The target is an RNA 2',3'-cyclic phosphodiesterase from Actinomycetota.

Target sequence: MTQTRAKAPASFEGRERIRLFCALRLPPETVRELVEWQRHAFGDARDVRVLSAEHLHITLAFLGHRPVGEVESILDALREAAAGAERPLLSLRRYRETRSVGMLALDDEGGRAGLLARDLHTRLEALGVYEPERREWLPHVTVLRFKVRPRLRPQLPDLERFSPSDAAVYLSRLRPGGAQYEVLESVVLGGR

Starting nanobody, numbered sequentially along the chain: QVQLQESGGGLVQAGGSLRLSCAASGNTFSIKVYGWYRQAPGKEREFVASIWPGDFTFYADSVKGRFTISRDNAKNTVYLQMNSLKPEDTAVYYCAVTESVLEWIRGRGYYWGQGTQVTVSS

Predicted complex (target, then binder):
């Protein structure tokens, strides 16, 4: 028997930084439909990177590189925001491109995702770990990355309305071929 | 509920290498984080390395570039490859695990091994 209740020494000297973001997780069936759609929509596109299943999500807040010691307070902020939130009800609106990404913009019934994001941003700002954009936050799923806009006009996936049931704090690390993501913790929406 | 067994310690000359292993048994499906701590005589136990889900790894500054943590999930075993060993690395090395990243960060809920002695002579 090697179990002990002794506390470990404090964290990684308090200086280690990790790249974090908060996101709504997509339902598994939604992810499967999006991956299949991406194959048809982008299969012949050149010089683009099609995001894989594990990279499909709805970003709530990008936090950048944060000291490991801040993870607990960030998670507490997410838990508090999630506890007060109704589950979002989302549907596809359109495909759009920026200089570097292709994304699916979403309609947000009752503004539920927007309310969650605003509450989370306020809490994260109070912690000093996030500065909200001046523009209103709007939900989207990044599906494609590129260095040069491909100017694609894919048909939208035929996707039913969907409702994320949880949000998570993600750890992110750059790898060859793109970022690797891991869920540090997830939180059920609605305090369940 | 989780038992940990370290192995691989011993006596080595400065500049040498050792590989520590720690096999977990019992309720191992719940383990999320593995790590290593060490304690030299008369000193407090200190963090050495950890490996989190997705094989995210973290090291104390004193061992970066010399030590490598890795794991084999099928065997519920964590390893510490220690290269370019120095007399200052002499310590009892303890394997540690938690059932969540948050518990690891908080410093609570750790299961500890019995430790394995590493002695680095000049």

Every structure and outcome here is a computational prediction, and none comes from an assay.

## Round 1: Position 54

The binder's G54, in CDR2, makes a backbone hydrogen bond to target Q180. What does G54F do?

It is predicted to boost binding, and becomes the running best. F54 packs on target Q180, Y181 and E182, while its backbone now bonds to R173 and R175. The ring probably covers surface that glycine left bare.

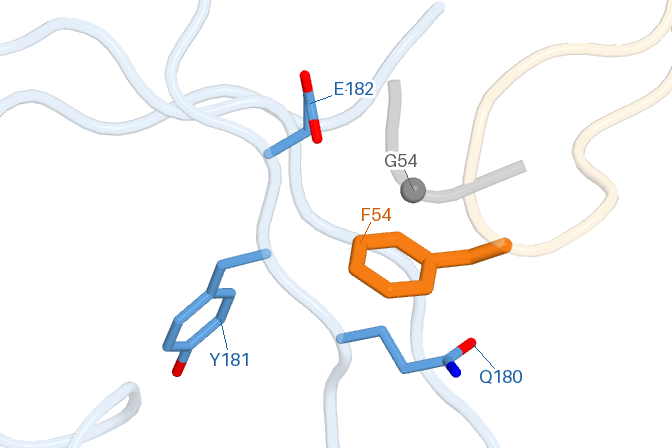
G54F beside target Q180, Y181 and E182, with the old residue gray, the new one orange and the target's residues blue. Here and below, any dashes link polar atoms that lie close in one sampled model; some don't hold up in repeat predictions, and the text doesn't count them.

## Round 2: Positions 109 and 110

Near the end of CDR3, G109 has no steady contact and Y110 rests on target A8. Do G109N and Y110F change anything?

Predicted affinity is about the same, so neither is kept. N109 packs against and hydrogen-bonds to target R5, and F110 still touches A8. A new contact need not bring a net gain.

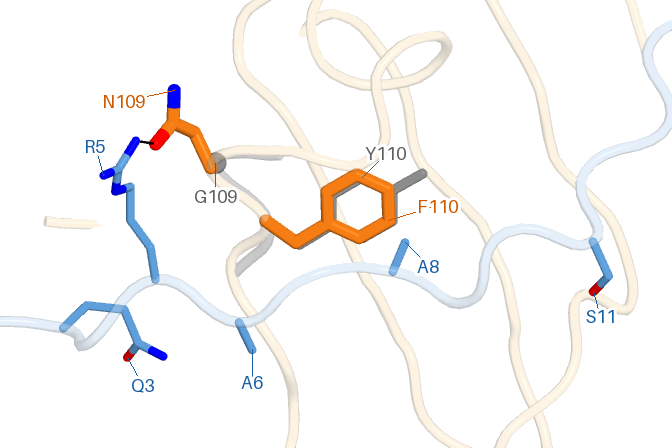
G109N and Y110F near target R5, A6 and A8.

## Round 3: Positions 54 and 105

The binder's F54 covers target Q180 to E182, and I105 in CDR3 touches target F12 and V68. How do F54Q and I105A fare together?

They are expected to reduce affinity sharply. Q54 hydrogen-bonds to Q180, Y181 and E182, but A105 hardly reaches its partners and the binder shifts position. Lost hydrophobic packing is a likely cause, though neither mutation can be blamed alone.

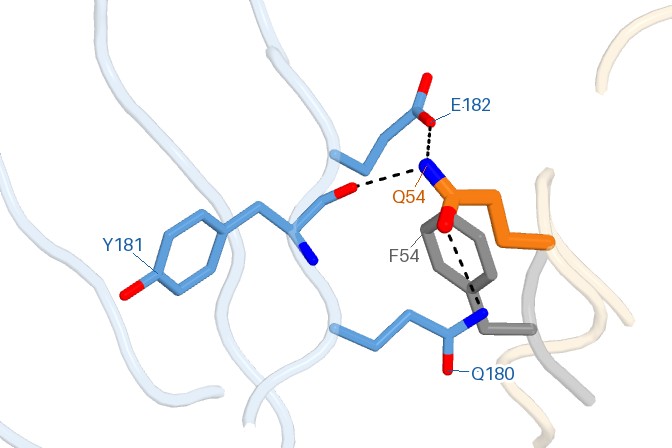
F54Q with target Q180, Y181 and E182.

## Round 4: Position 53

P53 in CDR2 leans on target E182. What follows from P53N?

The design scores below the running best. N53 hydrogen-bonds to E182, but binder Y37 and W104 lose hydrogen bonds to target P9 and S11. Proline's rigidity may help hold the loop in shape.

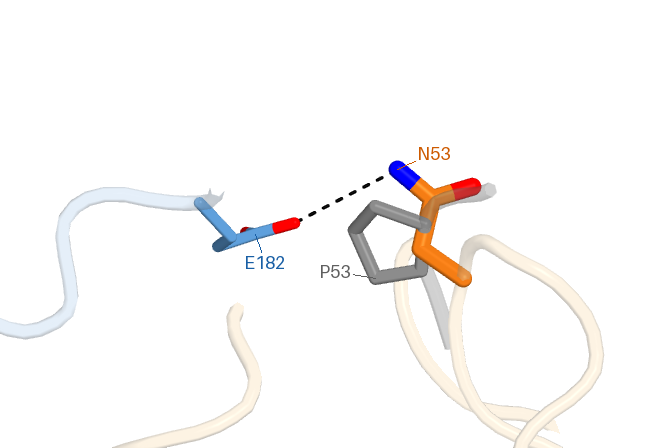
P53N next to target E182.

## Round 5: Positions 32 and 54

K32 in CDR1 forms a salt bridge with target E182, which F54 also touches, along with Q180 and Y181. Where do K32R and F54L take us?

Predicted affinity is higher, and both enter the running best. R32 keeps the bridge, while L54 extends its packing to target L171, S172 and R173. Leucine may fit between these strands more closely, but the credit cannot be divided between the mutations.

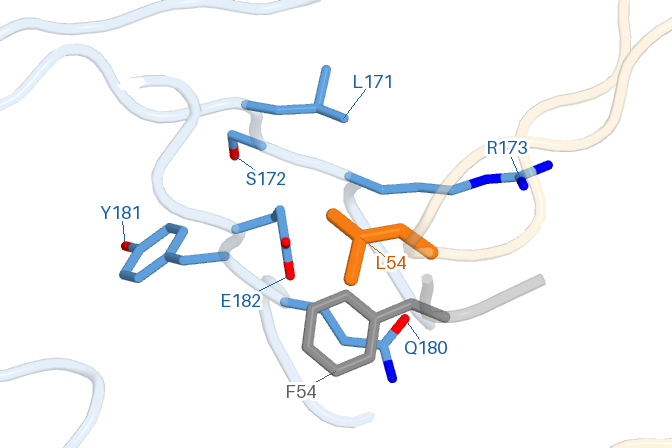
F54L among target L171 to R173 and Q180 to E182.

## Round 6: Position 58

F58 in CDR2 lies against target E13, E16 and I18. What happens with F58V?

It is predicted to destabilize the complex severely. V58 only grazes E13, E16 and V68. Valine is hydrophobic too, but seems too short to span this surface.

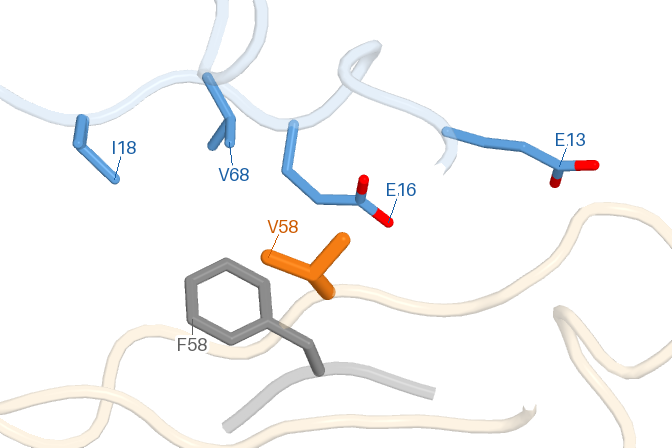
F58V with target E13, E16, I18 and V68.

## Round 7: Position 105

The binder's I105 sits on V68 and V71 in a target helix. How does I105F compare?

It is predicted to diminish binding. F105 retains both valines and adds E72, so the contacts do not explain the decline.

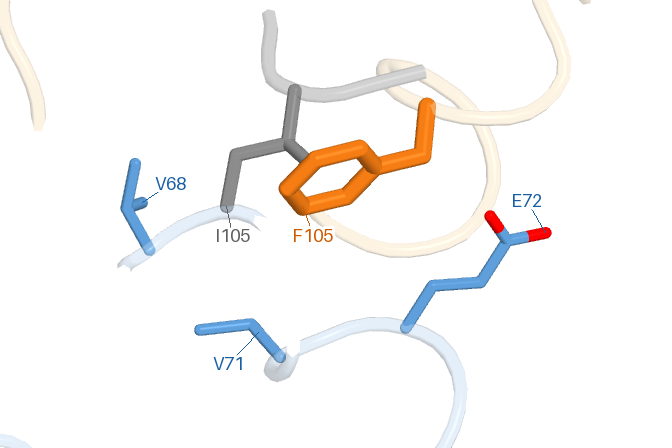
I105F against target V68, V71 and E72.

## Round 8: Positions 54 and 109

The binder's L54 packs across two target strands, with backbone bonds to R173 and R175, while G109 just brushes target R5. What should we expect of L54I and G109E?

The pair scores below the running best. I54 touches the same residues but loses the R175 bond, and E109 finds no steady partner. Isoleucine's branch near the backbone may disturb the loop, although the glutamate could also be responsible.

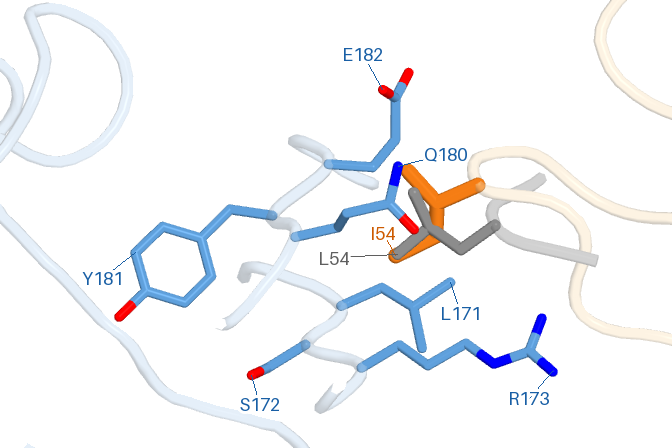
L54I with target L171 to R173 and Q180 to E182.

## Round 9: Position 50

S50 in CDR2 hydrogen-bonds to target E13. What is the effect of S50Y?

Predicted affinity is lower. Y50 packs on target F12 but gives up the E13 bond, and binder Y37 loses touch with target P9. A small polar side chain seems to suit this spot better.

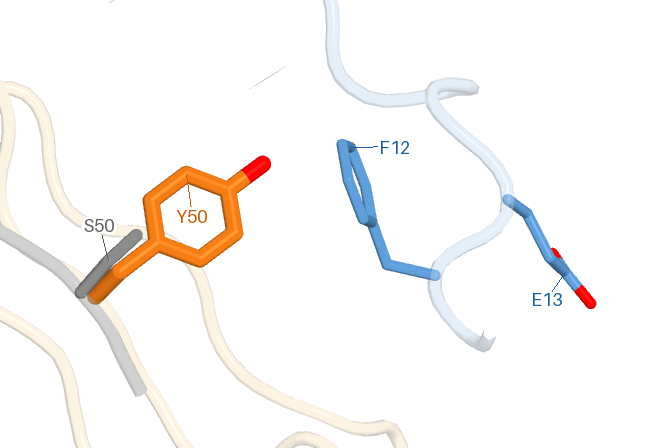
S50Y near target F12 and E13.

## Round 10: Position 58

F58Y adds a hydroxyl to the binder ring that covers target E13, E16 and I18. Does that matter?

The mutation is expected to reduce affinity. Y58 bonds to the backbone of target R17 and packs on F12 and E16, leaving E13 and I18. The new bond apparently fails to repay the displaced packing.

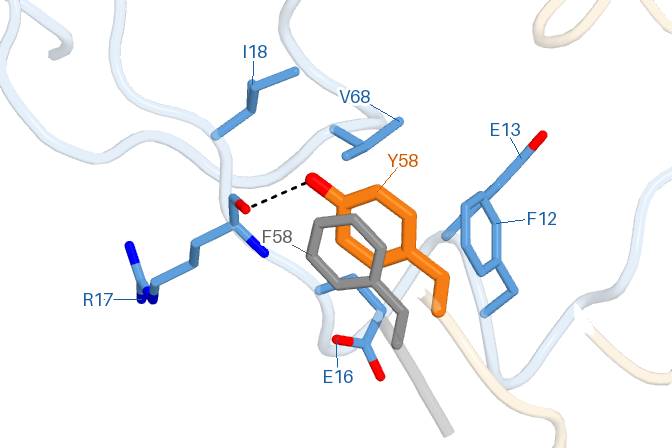
F58Y among target F12, E13, E16, R17 and I18.

## Round 11: Position 54

The binder's L54 spans target L171 to R173 and Q180 to E182. How does L54V perform?

It scores below the running best. V54 no longer reaches S172 or E182 and, like isoleucine, loses the backbone bond to R175. Both branch next to the backbone, suggesting that shape matters here as well as size.

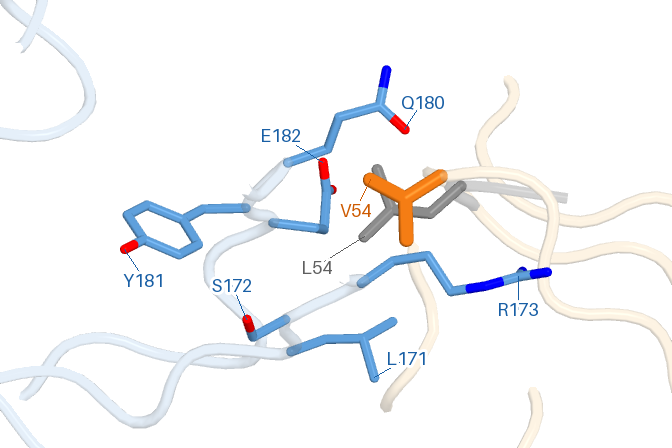
L54V with target L171 to R173 and Q180 to E182.

## Round 12: Position 56

F56 in CDR2 packs on target L171 and R173. What does the hydroxyl of F56Y do here?

It is predicted to stabilize the complex, and joins the running best. Y56 keeps both contacts, adds target I18, and hydrogen-bonds to the backbone at R19 and S172. Unlike Y58, it gains polar partners without surrendering packing, which probably explains the difference.

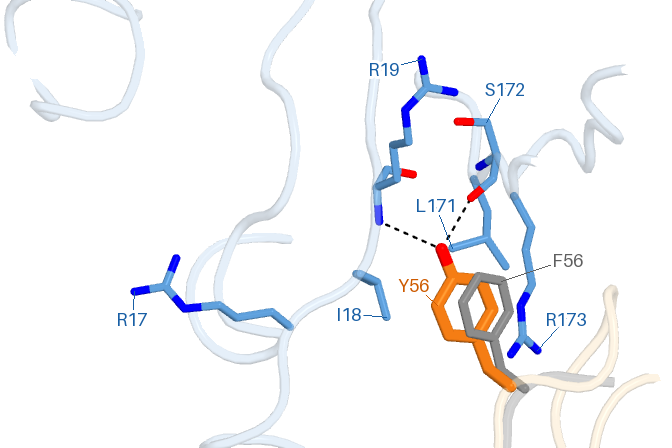
F56Y with target I18, R19, L171, S172 and R173.

## Round 13: Position 110

The binder's Y110 rests on target A8. What does Y110F do on its own?

Predicted affinity is essentially unchanged, and tyrosine stays. F110 only skims target T4 and A6. Together with round 2, this suggests that the hydroxyl contributes little.

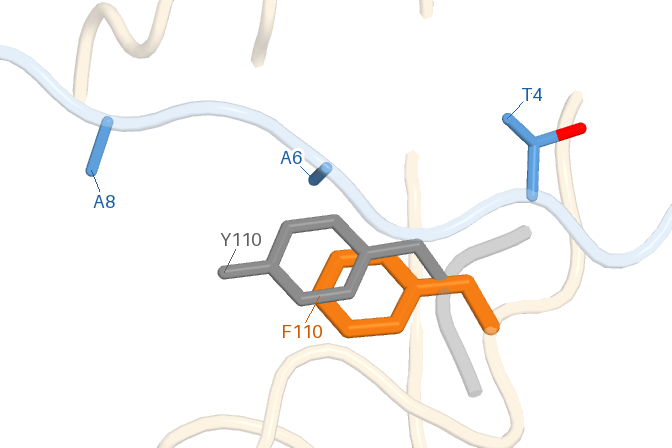
Y110F near target T4, A6 and A8.

## Round 14: Positions 58 and 106

The binder's F58 covers target E13, E16 and I18. R106 in CDR3 forms a salt bridge with target E72 but lies near the like-charged R79. How do F58V and R106H combine?

They are predicted to diminish binding. V58 moves onto target F12, G14 and V68, while H106 avoids the charge clash but trades the bridge for a hydrogen bond. Round 6 makes F58V the likely culprit, and histidine's own effect remains uncertain.

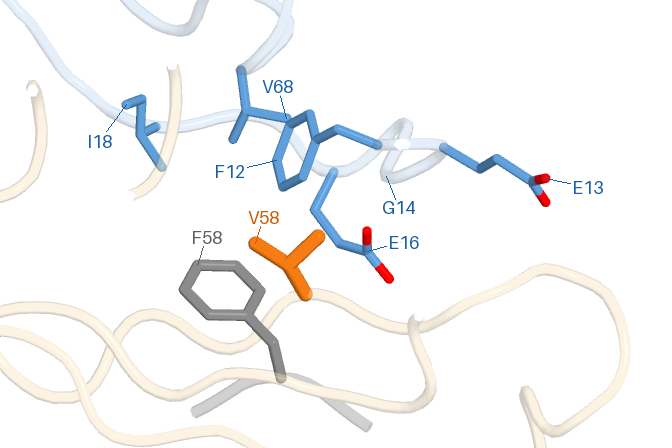
F58V with target F12, E13, G14, E16, I18 and V68.

## Round 15: Position 102

L102 in CDR3 touches target L75 and E185. What comes of L102P?

The design scores level with the running best and is not kept. P102 packs on target L75 and L184, and binder R106 gains a salt bridge to E185. One nonpolar contact may simply substitute for another.

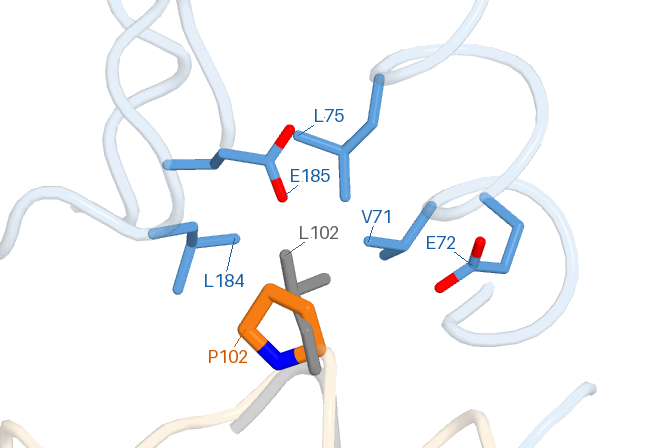
L102P near target L75, L184 and E185.

## Round 16: Position 58

F58N puts an amide where the binder's ring meets target E13, E16 and I18. What is the result?

Predicted affinity is lower. N58 retains only E16, and binder I105 loses target V68. Despite the nearby glutamates, this site appears to want a broad nonpolar face.

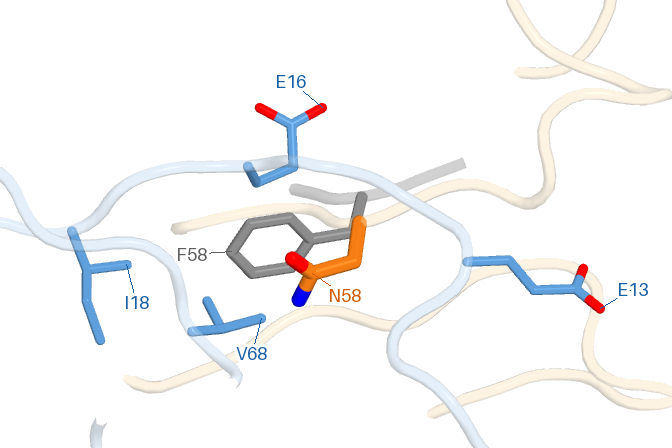
F58N with target E13, E16, I18 and V68.

## Round 17: Positions 58 and 104

Target E13 receives both packing from binder F58 and a hydrogen bond from W104 in CDR3. What do F58S and W104L do?

They are expected to reduce affinity greatly. S58 scarcely touches the target, L104 packs on F12 instead, and the binder shifts, breaking its salt bridges to E182 and E16. Losing both rings probably unseats it, though their shares cannot be separated.

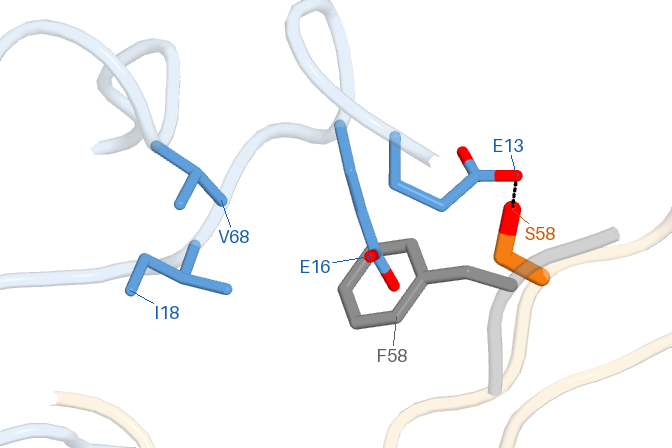
F58S with target E13, E16, I18 and V68.

## What this target wants

The best design is that of round 12, carrying K32R, G54L and F56Y. It scores far above the start, and its interface is predicted with confidence.

Final sequence: QVQLQESGGGLVQAGGSLRLSCAASGNTFSIRVYGWYRQAPGKEREFVASIWPLDYTFYADSVKGRFTISRDNAKNTVYLQMNSLKPEDTAVYYCAVTESVLEWIRGRGYYWGQGTQVTVSS

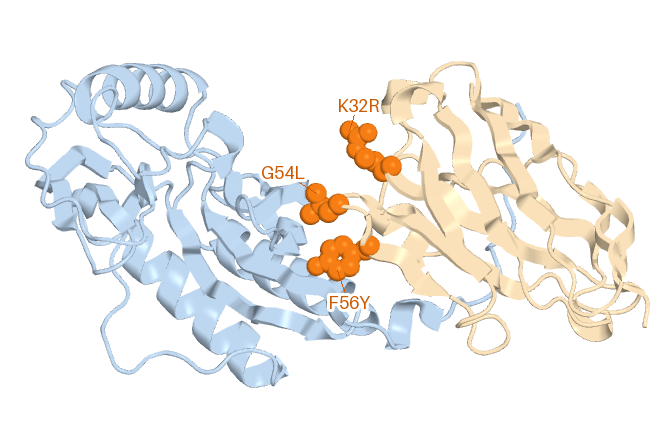
The final complex, with the target pale blue, the binder pale orange and side chains that differ from the start as orange spheres.

The predictions favor an interface carried largely by CDR2. They prefer leucine at binder position 54, between the target strands bearing L171 and E182, and tyrosine at 56, where it reaches the target backbone. Position 58 wants phenylalanine over target E13, E16 and I18, since every design replacing it scores lower.

Around this core, the favored design keeps a small hydrogen-bonding S50, a rigid P53 and an aliphatic I105 on target V68 and V71. It also holds salt bridges from binder R32, D55, K64 and R106 to target E182, R175, E16 and E72, respectively, though none is tested alone. Positions 102 and 110 appear tolerant of the changes tried.

The predictions argue against shrinking 58, placing bulky rings at 50 or 105, and branching next to the backbone at 54. They also discourage gaining a hydrogen bond at the cost of existing packing.